# Substitutions in a nanobody designed against a YafQ family toxin

The target was a bacterial YafQ family toxin from a type II toxin-antitoxin system. The site comprised a stretch of strand near its N-terminus and the adjacent helical surface, where hydrophobic and charged side chains lay together.

Target sequence: MYKIKILKGYKKQYKKLSVDNQMLVDNIVQKLANNERLEEKYQDHKLKGEYKDFRECHIKPDLLLVYQKQENLLILTCVSVGSHSDLFG

Starting nanobody (VHH) sequence: QVQLQESGGGLVQPGGSLRLSCAASGFVYVVFTLSWVRQAPGEGREWVSRINVGTGETYYADSVKGRFTIARDNVKNTLYLLMDSLKSDDTAVYYCARGLLDEDDIDDYDYWGQGTQVTVSS

The predicted pose of the binder on its target:
Amino acid sequence: MYKIKILKGYKKQYKKLSVDNQMLVDNIVQKLANNERLEEKYQDHKLKGEYKDFRECHIKPDLLLVYQKQENLLILTCVSVGSHSDLFG
Amino acid sequence: QVQLQESGGGLVQPGGSLRLSCAASGFVYVVFTLSWVRQAPGEGREWVSRINVGTGETYYADSVKGRFTIARDNVKNTLYLLMDSLKSDDTAVYYCARGLLDEDDIDDYDYWGQGTQVTVSS
């Protein structure tokens, strides 16, 4: 449904993930691209402050996906992925 | 877990046709590009064609445009390269490879098949 774009930062971070974690991330990205609502355990929410145009979900307690949906354009952008310290530390 | 396996290569005369297949499994397709890359004897790898698996968008190198067609069977998870009007310059080992979405730098592809030989000779 949504066209997927990925940023260079996401590419670099994705390549550092284990194969198992890459698969978990990919499953969530597929759900978001199909405009499926994520289960509550993924804690999908808008970010605040300088990141207010982005959303974050918790694929695992220490595996985060930062993304943006542009509903008018049907574009899903994968912005960054990794542990909390990798993204915010 | 990620597996790519090519088949369908062989010996063909100039002007002939071949269909290559790549059996692909073990990954979620929407965030990946599948590509055909070829390597002639003594040459570097040359990108040939790619398909964005999630959207179906296709791209071709200028050297094969109009002669080769990339396609995917979503039910069988099989990637095809339909090669028409083959020339001797098309002789190479053809690889199926996976990259992240819209990746066109073959050094950044993360999984590769074993390759299938295409020989165009009279």

Residues are numbered sequentially along each chain, not by an antibody scheme. All structures and binding effects described here were predicted computationally, and none was measured.

In the starting model, binder CDR1 residues V28, V30, V31 and F32 together covered target I4, D26, V29 and Q30, while T55 in CDR2 rested against target K3. In CDR3, L100 and L101 covered target I4, I6, K11 and Y14, and E103 and D108 formed salt bridges with target K11 and K15, respectively. Each step made one binder substitution in the best design so far and was compared with that design.

## 1. V30->R

The predicted affinity with V30->R trailed that of the starting design. This CDR1 valine had lain against target I4 and Q30, whereas the arginine variant could not be placed reliably. A long, charged side chain may have suited this partly hydrophobic spot poorly, and valine was kept.

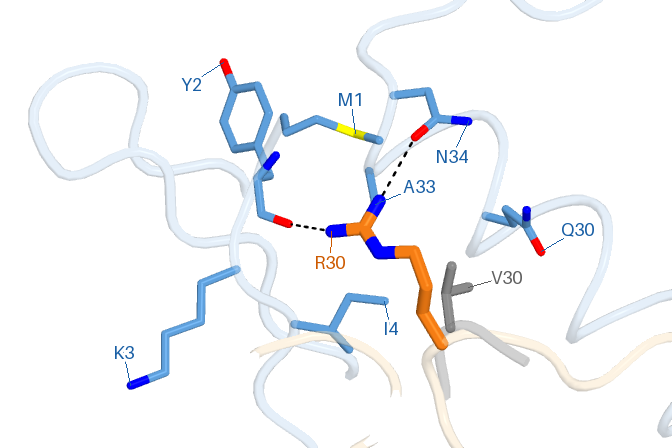
V30->R, with the old side chain in gray, the new one in orange and target residues, including I4 and Q30, in blue. Dashes in these pictures mark polar contacts in a single prediction; a bond that most other predictions lack is treated as absent in the text.

## 2. D104->E

The sequence containing D104->E was predicted to bind more tightly and became the best design so far. Neither acid made a persistent target contact from this CDR3 position, so the contacts did not explain the gain.

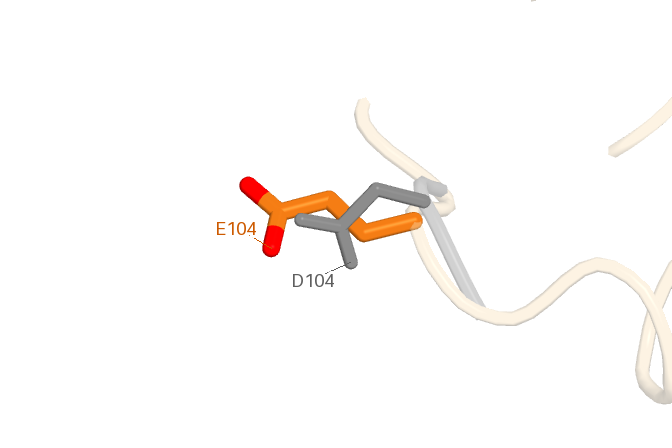
D104->E, with no target residue close enough to be drawn.

## 3. V53->S

Swapping in V53->S gave a stronger predicted binder, which was carried forward. Neither side chain engaged the target steadily, but neighboring binder G54 gained a backbone-to-backbone hydrogen bond with target I4. The smaller, polar serine may have let CDR2 settle against the target strand.

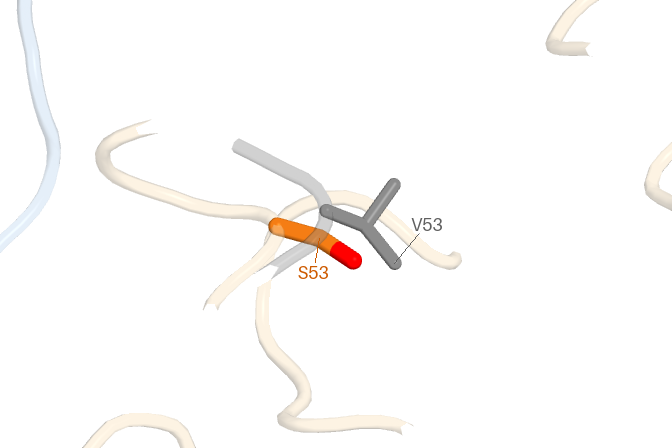
V53->S, with no target residue within drawing range.

## 4. E103->Y

In mutant E103->Y, predicted binding was greatly diminished. Tyrosine lay against target K11 and K15 but could not reproduce the salt bridges that this CDR3 glutamate had made with both. Binder L100 also exchanged contact with target K15 for I6. Lost charge pairing was the likely cost, and glutamate stayed.

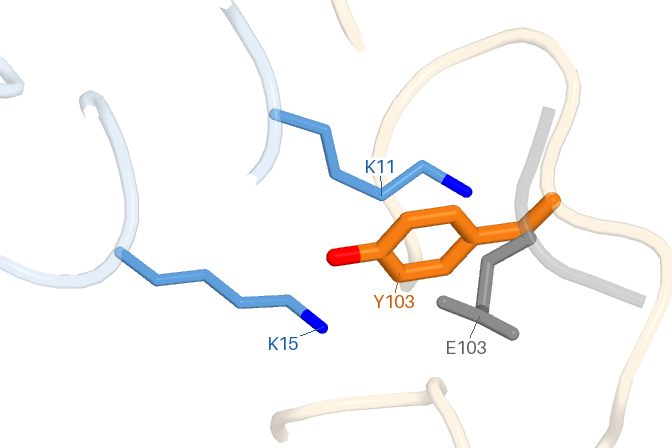
E103->Y beside target K11 and K15.

## 5. G26->T

The computed affinity with G26->T fell far below that of the best design so far. This CDR1 glycine had only grazed target M23, and the variant had no dependable binding geometry. So slight a contact explained little, although the loop may have needed glycine's small size or backbone freedom. Glycine was retained.

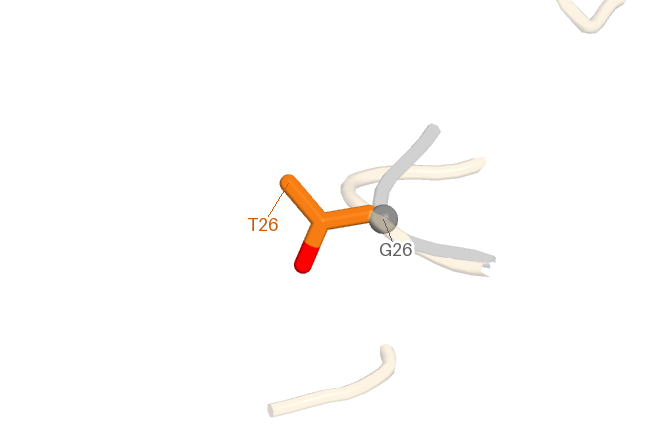
G26->T, with no target residue near enough to appear.

## 6. F32->Y

The sequence containing F32->Y was predicted to bind more loosely and was set aside. Tyrosine preserved this CDR1 position's contact with target D26 and added hydrogen bonds to target Y14 and D26, but binder V30 lost contact with target I4. The new bonds may not have repaid the cost of accommodating the hydroxyl group.

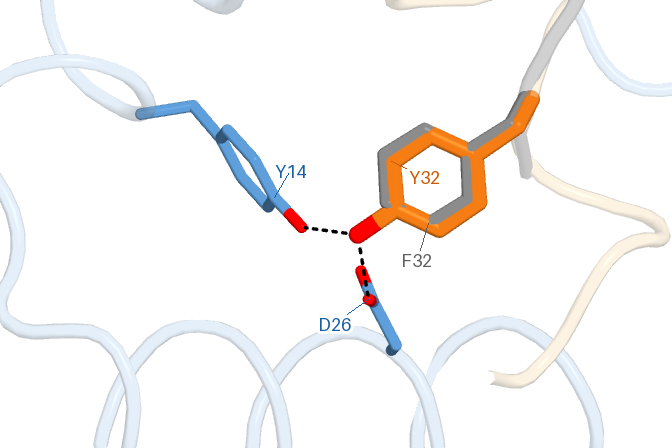
F32->Y beside target Y14 and D26.

## 7. D102->R

Introducing D102->R produced a much weaker predicted binder, which was discarded. The CDR3 aspartate had touched target I6 and formed a salt bridge with target K11. With arginine, the arrangement of the complex was uncertain. Reversing the charge plausibly turned attraction to the lysine into repulsion.

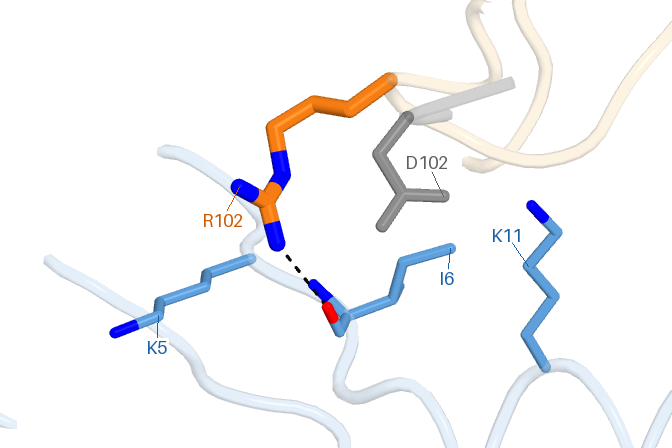
D102->R near target K5, I6 and K11.

## 8. G54->Y

For mutant G54->Y, modelled binding was reduced, and the substitution was dropped. Tyrosine reached from CDR2 to target M1, Y2, I4 and A33, and a hydrogen bond to the Y2 backbone replaced glycine's bond to I4. Meanwhile, binder L100 and E103 both lost hold of target K15. The bulky ring may have gained local contacts at the expense of the fit elsewhere.

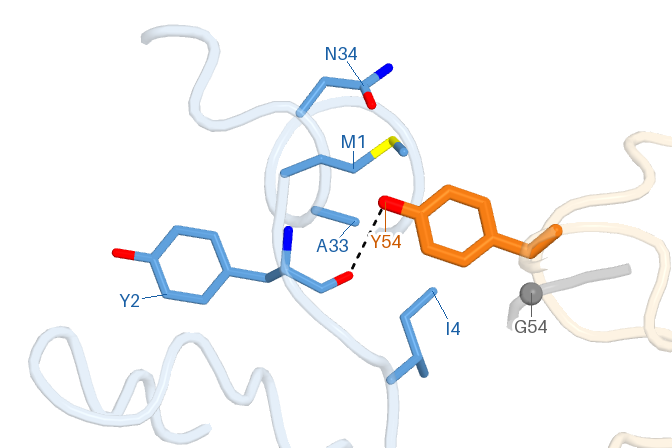
G54->Y near target M1, Y2, I4 and A33, with the old binder laid onto the new pose.

## 9. L100->F

The predicted affinity with L100->F was lower than that of the best design so far. Phenylalanine kept this CDR3 position's contacts with target K11, Y14 and K15 and added I6, but the binder shifted. CDR1 traded some contacts for others, and binder G54 lost its backbone bond to target I4. The ring was probably too large for the existing fit, and leucine remained.

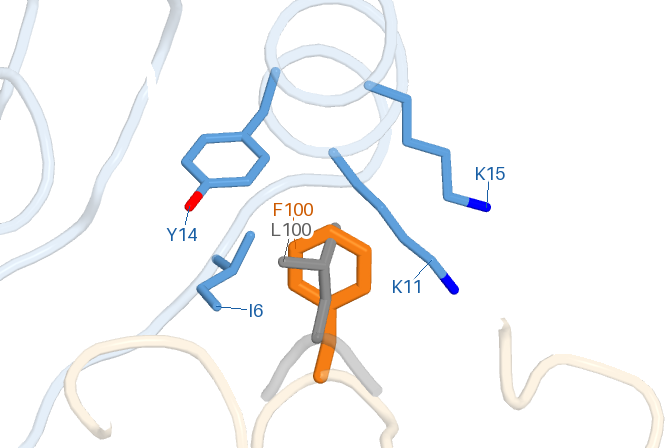
L100->F among target I6, K11, Y14 and K15.

## 10. E103->Q

The sequence containing E103->Q bound more loosely in the prediction and was not kept. Glutamine only brushed target K11, where glutamate had formed salt bridges with K11 and K15. Because the two side chains are similar in size and shape, this comparison pointed to the negative charge as the useful feature.

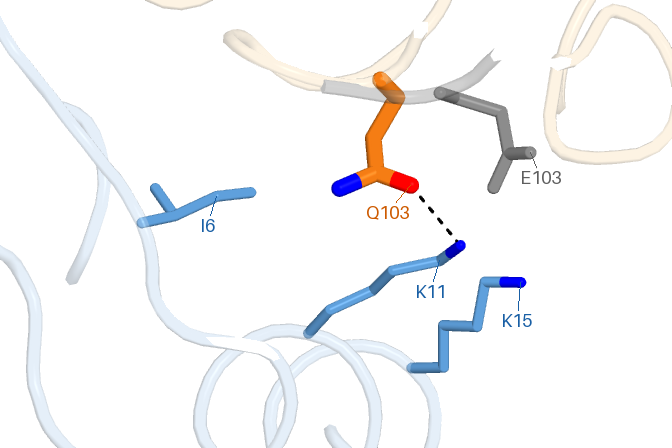
E103->Q near target I6, K11 and K15.

## 11. T55->E

With T55->E swapped in, the binder was predicted to be stronger and became the best design so far. The CDR2 threonine had skimmed target K3 and I4, whereas glutamate rested against K3. An acid beside this lysine may have been favorable, although no salt bridge was seen.

Other changes made the cause less certain. Binder V31 moved from target D26 and V29 to I6 and Y14, binder V30 gained contact with target D26, and binder G54 lost its backbone bond to target I4.

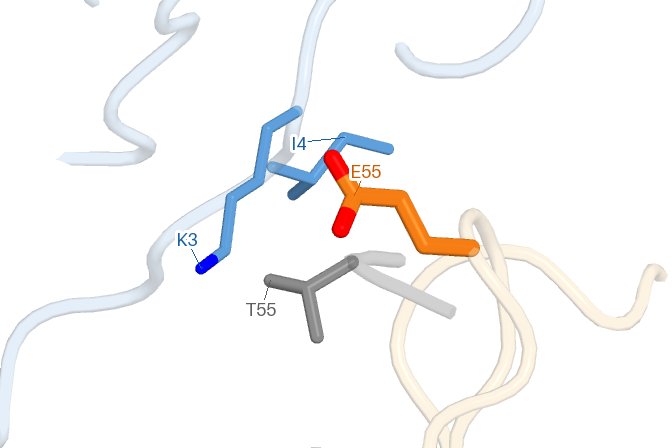
T55->E beside target K3 and I4.

## 12. E103->H

Mutant E103->H showed sharply diminished predicted binding and was rejected. Glutamate had been paired with target K11, while the histidine variant yielded no trustworthy model of the complex. Histidine carries no negative charge near neutral pH, which was again consistent with a need for an acid here.

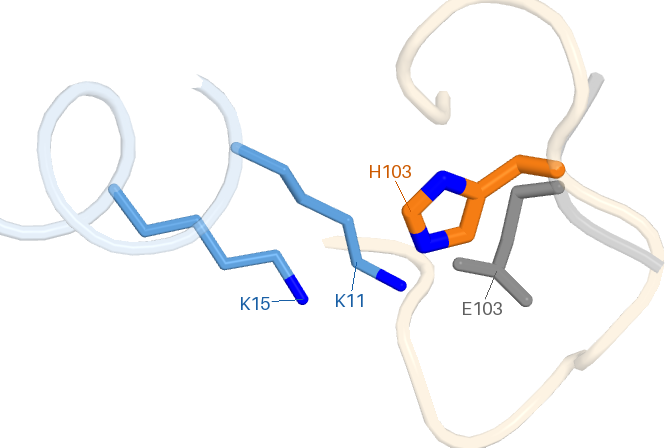
E103->H beside target K11 and K15.

## 13. G54->N

The predicted affinity conferred by G54->N exceeded that of the best design so far, and the substitution was adopted. Glycine by then had no lasting target contact. Asparagine lay against target K3 and I4 and hydrogen-bonded to the I4 backbone, although binder E55 lost contact with K3. A compact amide apparently engaged the strand without the wider disturbance that accompanied tyrosine.

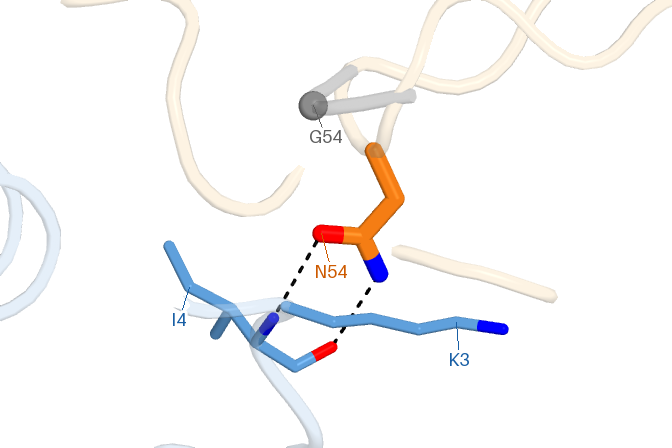
G54->N beside target K3 and I4.

## 14. L101->E

The sequence containing L101->E was predicted to bind far more loosely. This CDR3 leucine had nestled against target I4 and I6, and no reliable placement emerged for the variant. Setting a carboxylate against isoleucines would be expected to cost both hydration and hydrophobic contact. Leucine was kept.

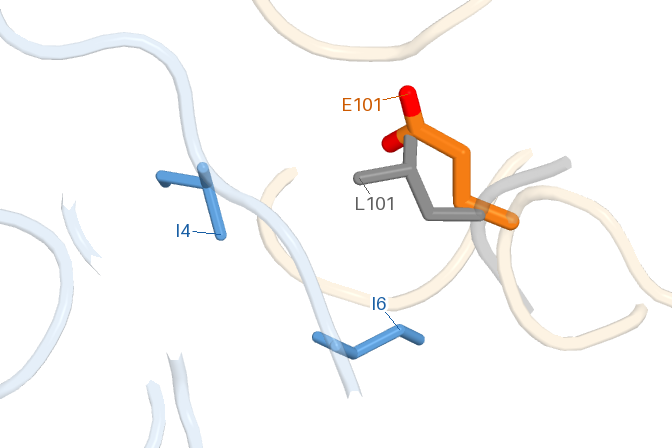
L101->E beside target I4 and I6.

## 15. E103->N

Swapping in E103->N left a far weaker predicted binder, which was not pursued. Glutamate's salt bridge, by then with target K15, gave way to a marginal contact with K11. CDR1 contacts rearranged, binder N54 gained a hydrogen bond to the target Y2 backbone, and binder D108 paired with target K15. These gains apparently could not make up for a short, neutral side chain at position 103.

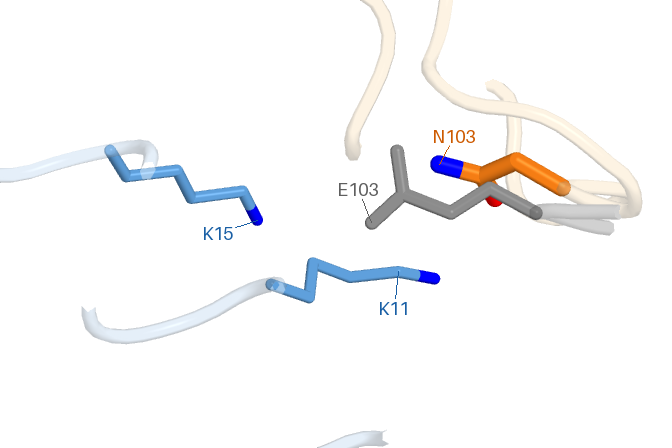
E103->N beside target K11 and K15.

## 16. G26->K

In mutant G26->K, computed binding was greatly reduced, so glycine again stayed. It had made only glancing contact with target V19 and M23, and the lysine variant's position on the target was unresolved. Similar results with two dissimilar side chains suggested a requirement of loop shape or space.

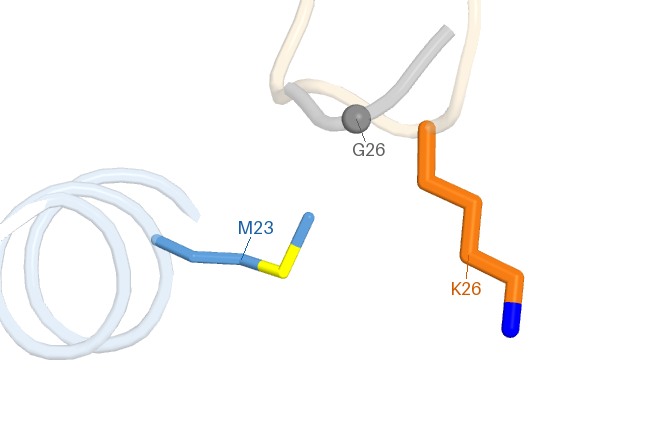
G26->K near target M23, with the variant laid onto the earlier design's pose.

## 17. F32->H

The modelled affinity with F32->H surpassed that of the best design so far, and histidine was carried forward. Phenylalanine had leaned against target Y14, whereas histidine hydrogen-bonded to it. Binder D108 also gained a backbone hydrogen bond to target K15. Histidine may have suited the site by offering a polar partner within a ring smaller than tyrosine's.

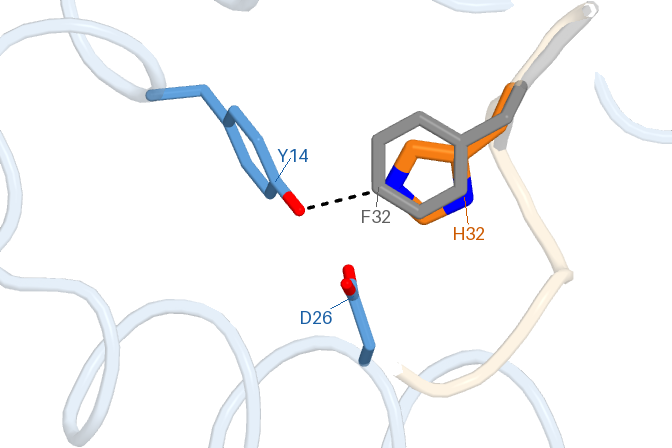
F32->H beside target Y14 and D26.

## 18. L101->D

The sequence containing L101->D was predicted to bind less tightly and was set aside. Aspartate retained leucine's backbone hydrogen bond to target K11 but lost the contacts with I4 and I6. A salt bridge between binder E57 and target K3 also disappeared. As with glutamate, an acid seemed a poor replacement on this hydrophobic patch.

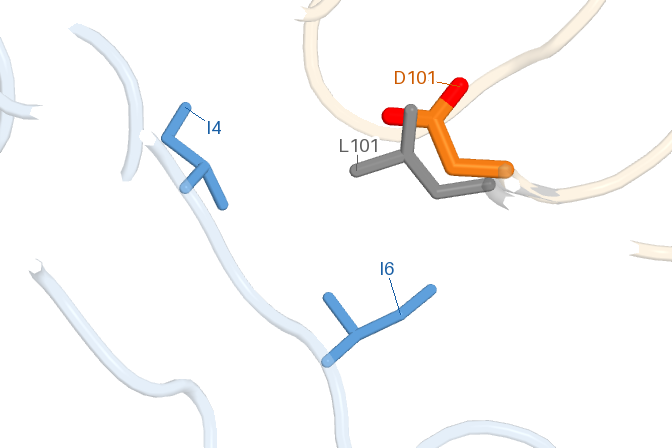
L101->D beside target I4 and I6.

## 19. H32->N

Introducing H32->N made the predicted binding much weaker, and histidine was retained. Asparagine kept the hydrogen bond to target Y14 and added one to D26, and binder E103 gained contact with target K11. However, binder N54 lost both its contact with target K3 and its bond to the I4 backbone. As with tyrosine, bonding to both Y14 and D26 coincided with a loss at the strand, suggesting a less favorable seating of the binder.

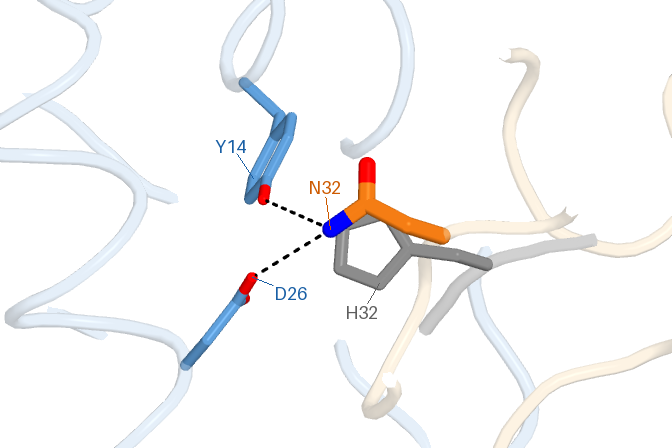
H32->N beside target Y14 and D26.

## Final design

The best design overall carried F32->H + V53->S + G54->N + T55->E + D104->E. It was predicted to bind far better than the starting design, and its interface was modelled with confidence.

Final sequence: QVQLQESGGGLVQPGGSLRLSCAASGFVYVVHTLSWVRQAPGEGREWVSRINSNEGETYYADSVKGRFTIARDNVKNTLYLLMDSLKSDDTAVYYCARGLLDEEDIDDYDYWGQGTQVTVSS

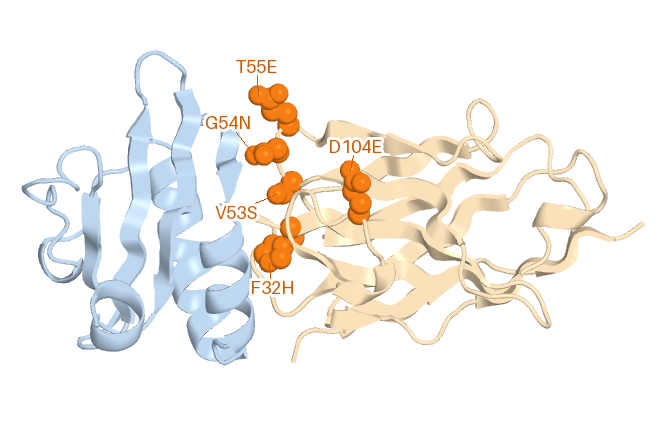
The whole final complex, with the target in pale blue, the binder in pale orange and side chains that differ from the start as orange spheres.

## What this target wants from a binder

The predictions favored a hydrophobic center in CDR3 flanked by acids. Binder L100 covered target I6, K11, Y14 and K15, and binder L101 covered target I4 and I6. Negative charge was preferred at binder positions 102 and 103, near target K11 and K15. In the final model, binder E103 and E57 paired with target K15 and K3, respectively, and binder D108 made a backbone hydrogen bond to K15.

Around this center, the favored design used compact side chains. Binder V28 and V30 lay against target D26 and Q30, and binder V31 against target I6 and Y14. Histidine at binder position 32 supplied a hydrogen bond to target Y14, and asparagine at 54 supplied one to the target I4 backbone. Binder S53, E55 and E104 each helped when introduced, although none held a steady contact in the final model.

The predictions disfavored replacing binder G26 with threonine or lysine, placing arginine at 30 or 102, removing the charge at 103, or putting an acid at 101. They also disfavored large aromatic rings at 54 and 100, and tyrosine or asparagine at 32. These last substitutions all added local contacts while others were lost, so a new contact was best judged together with its effect on the rest of the interface.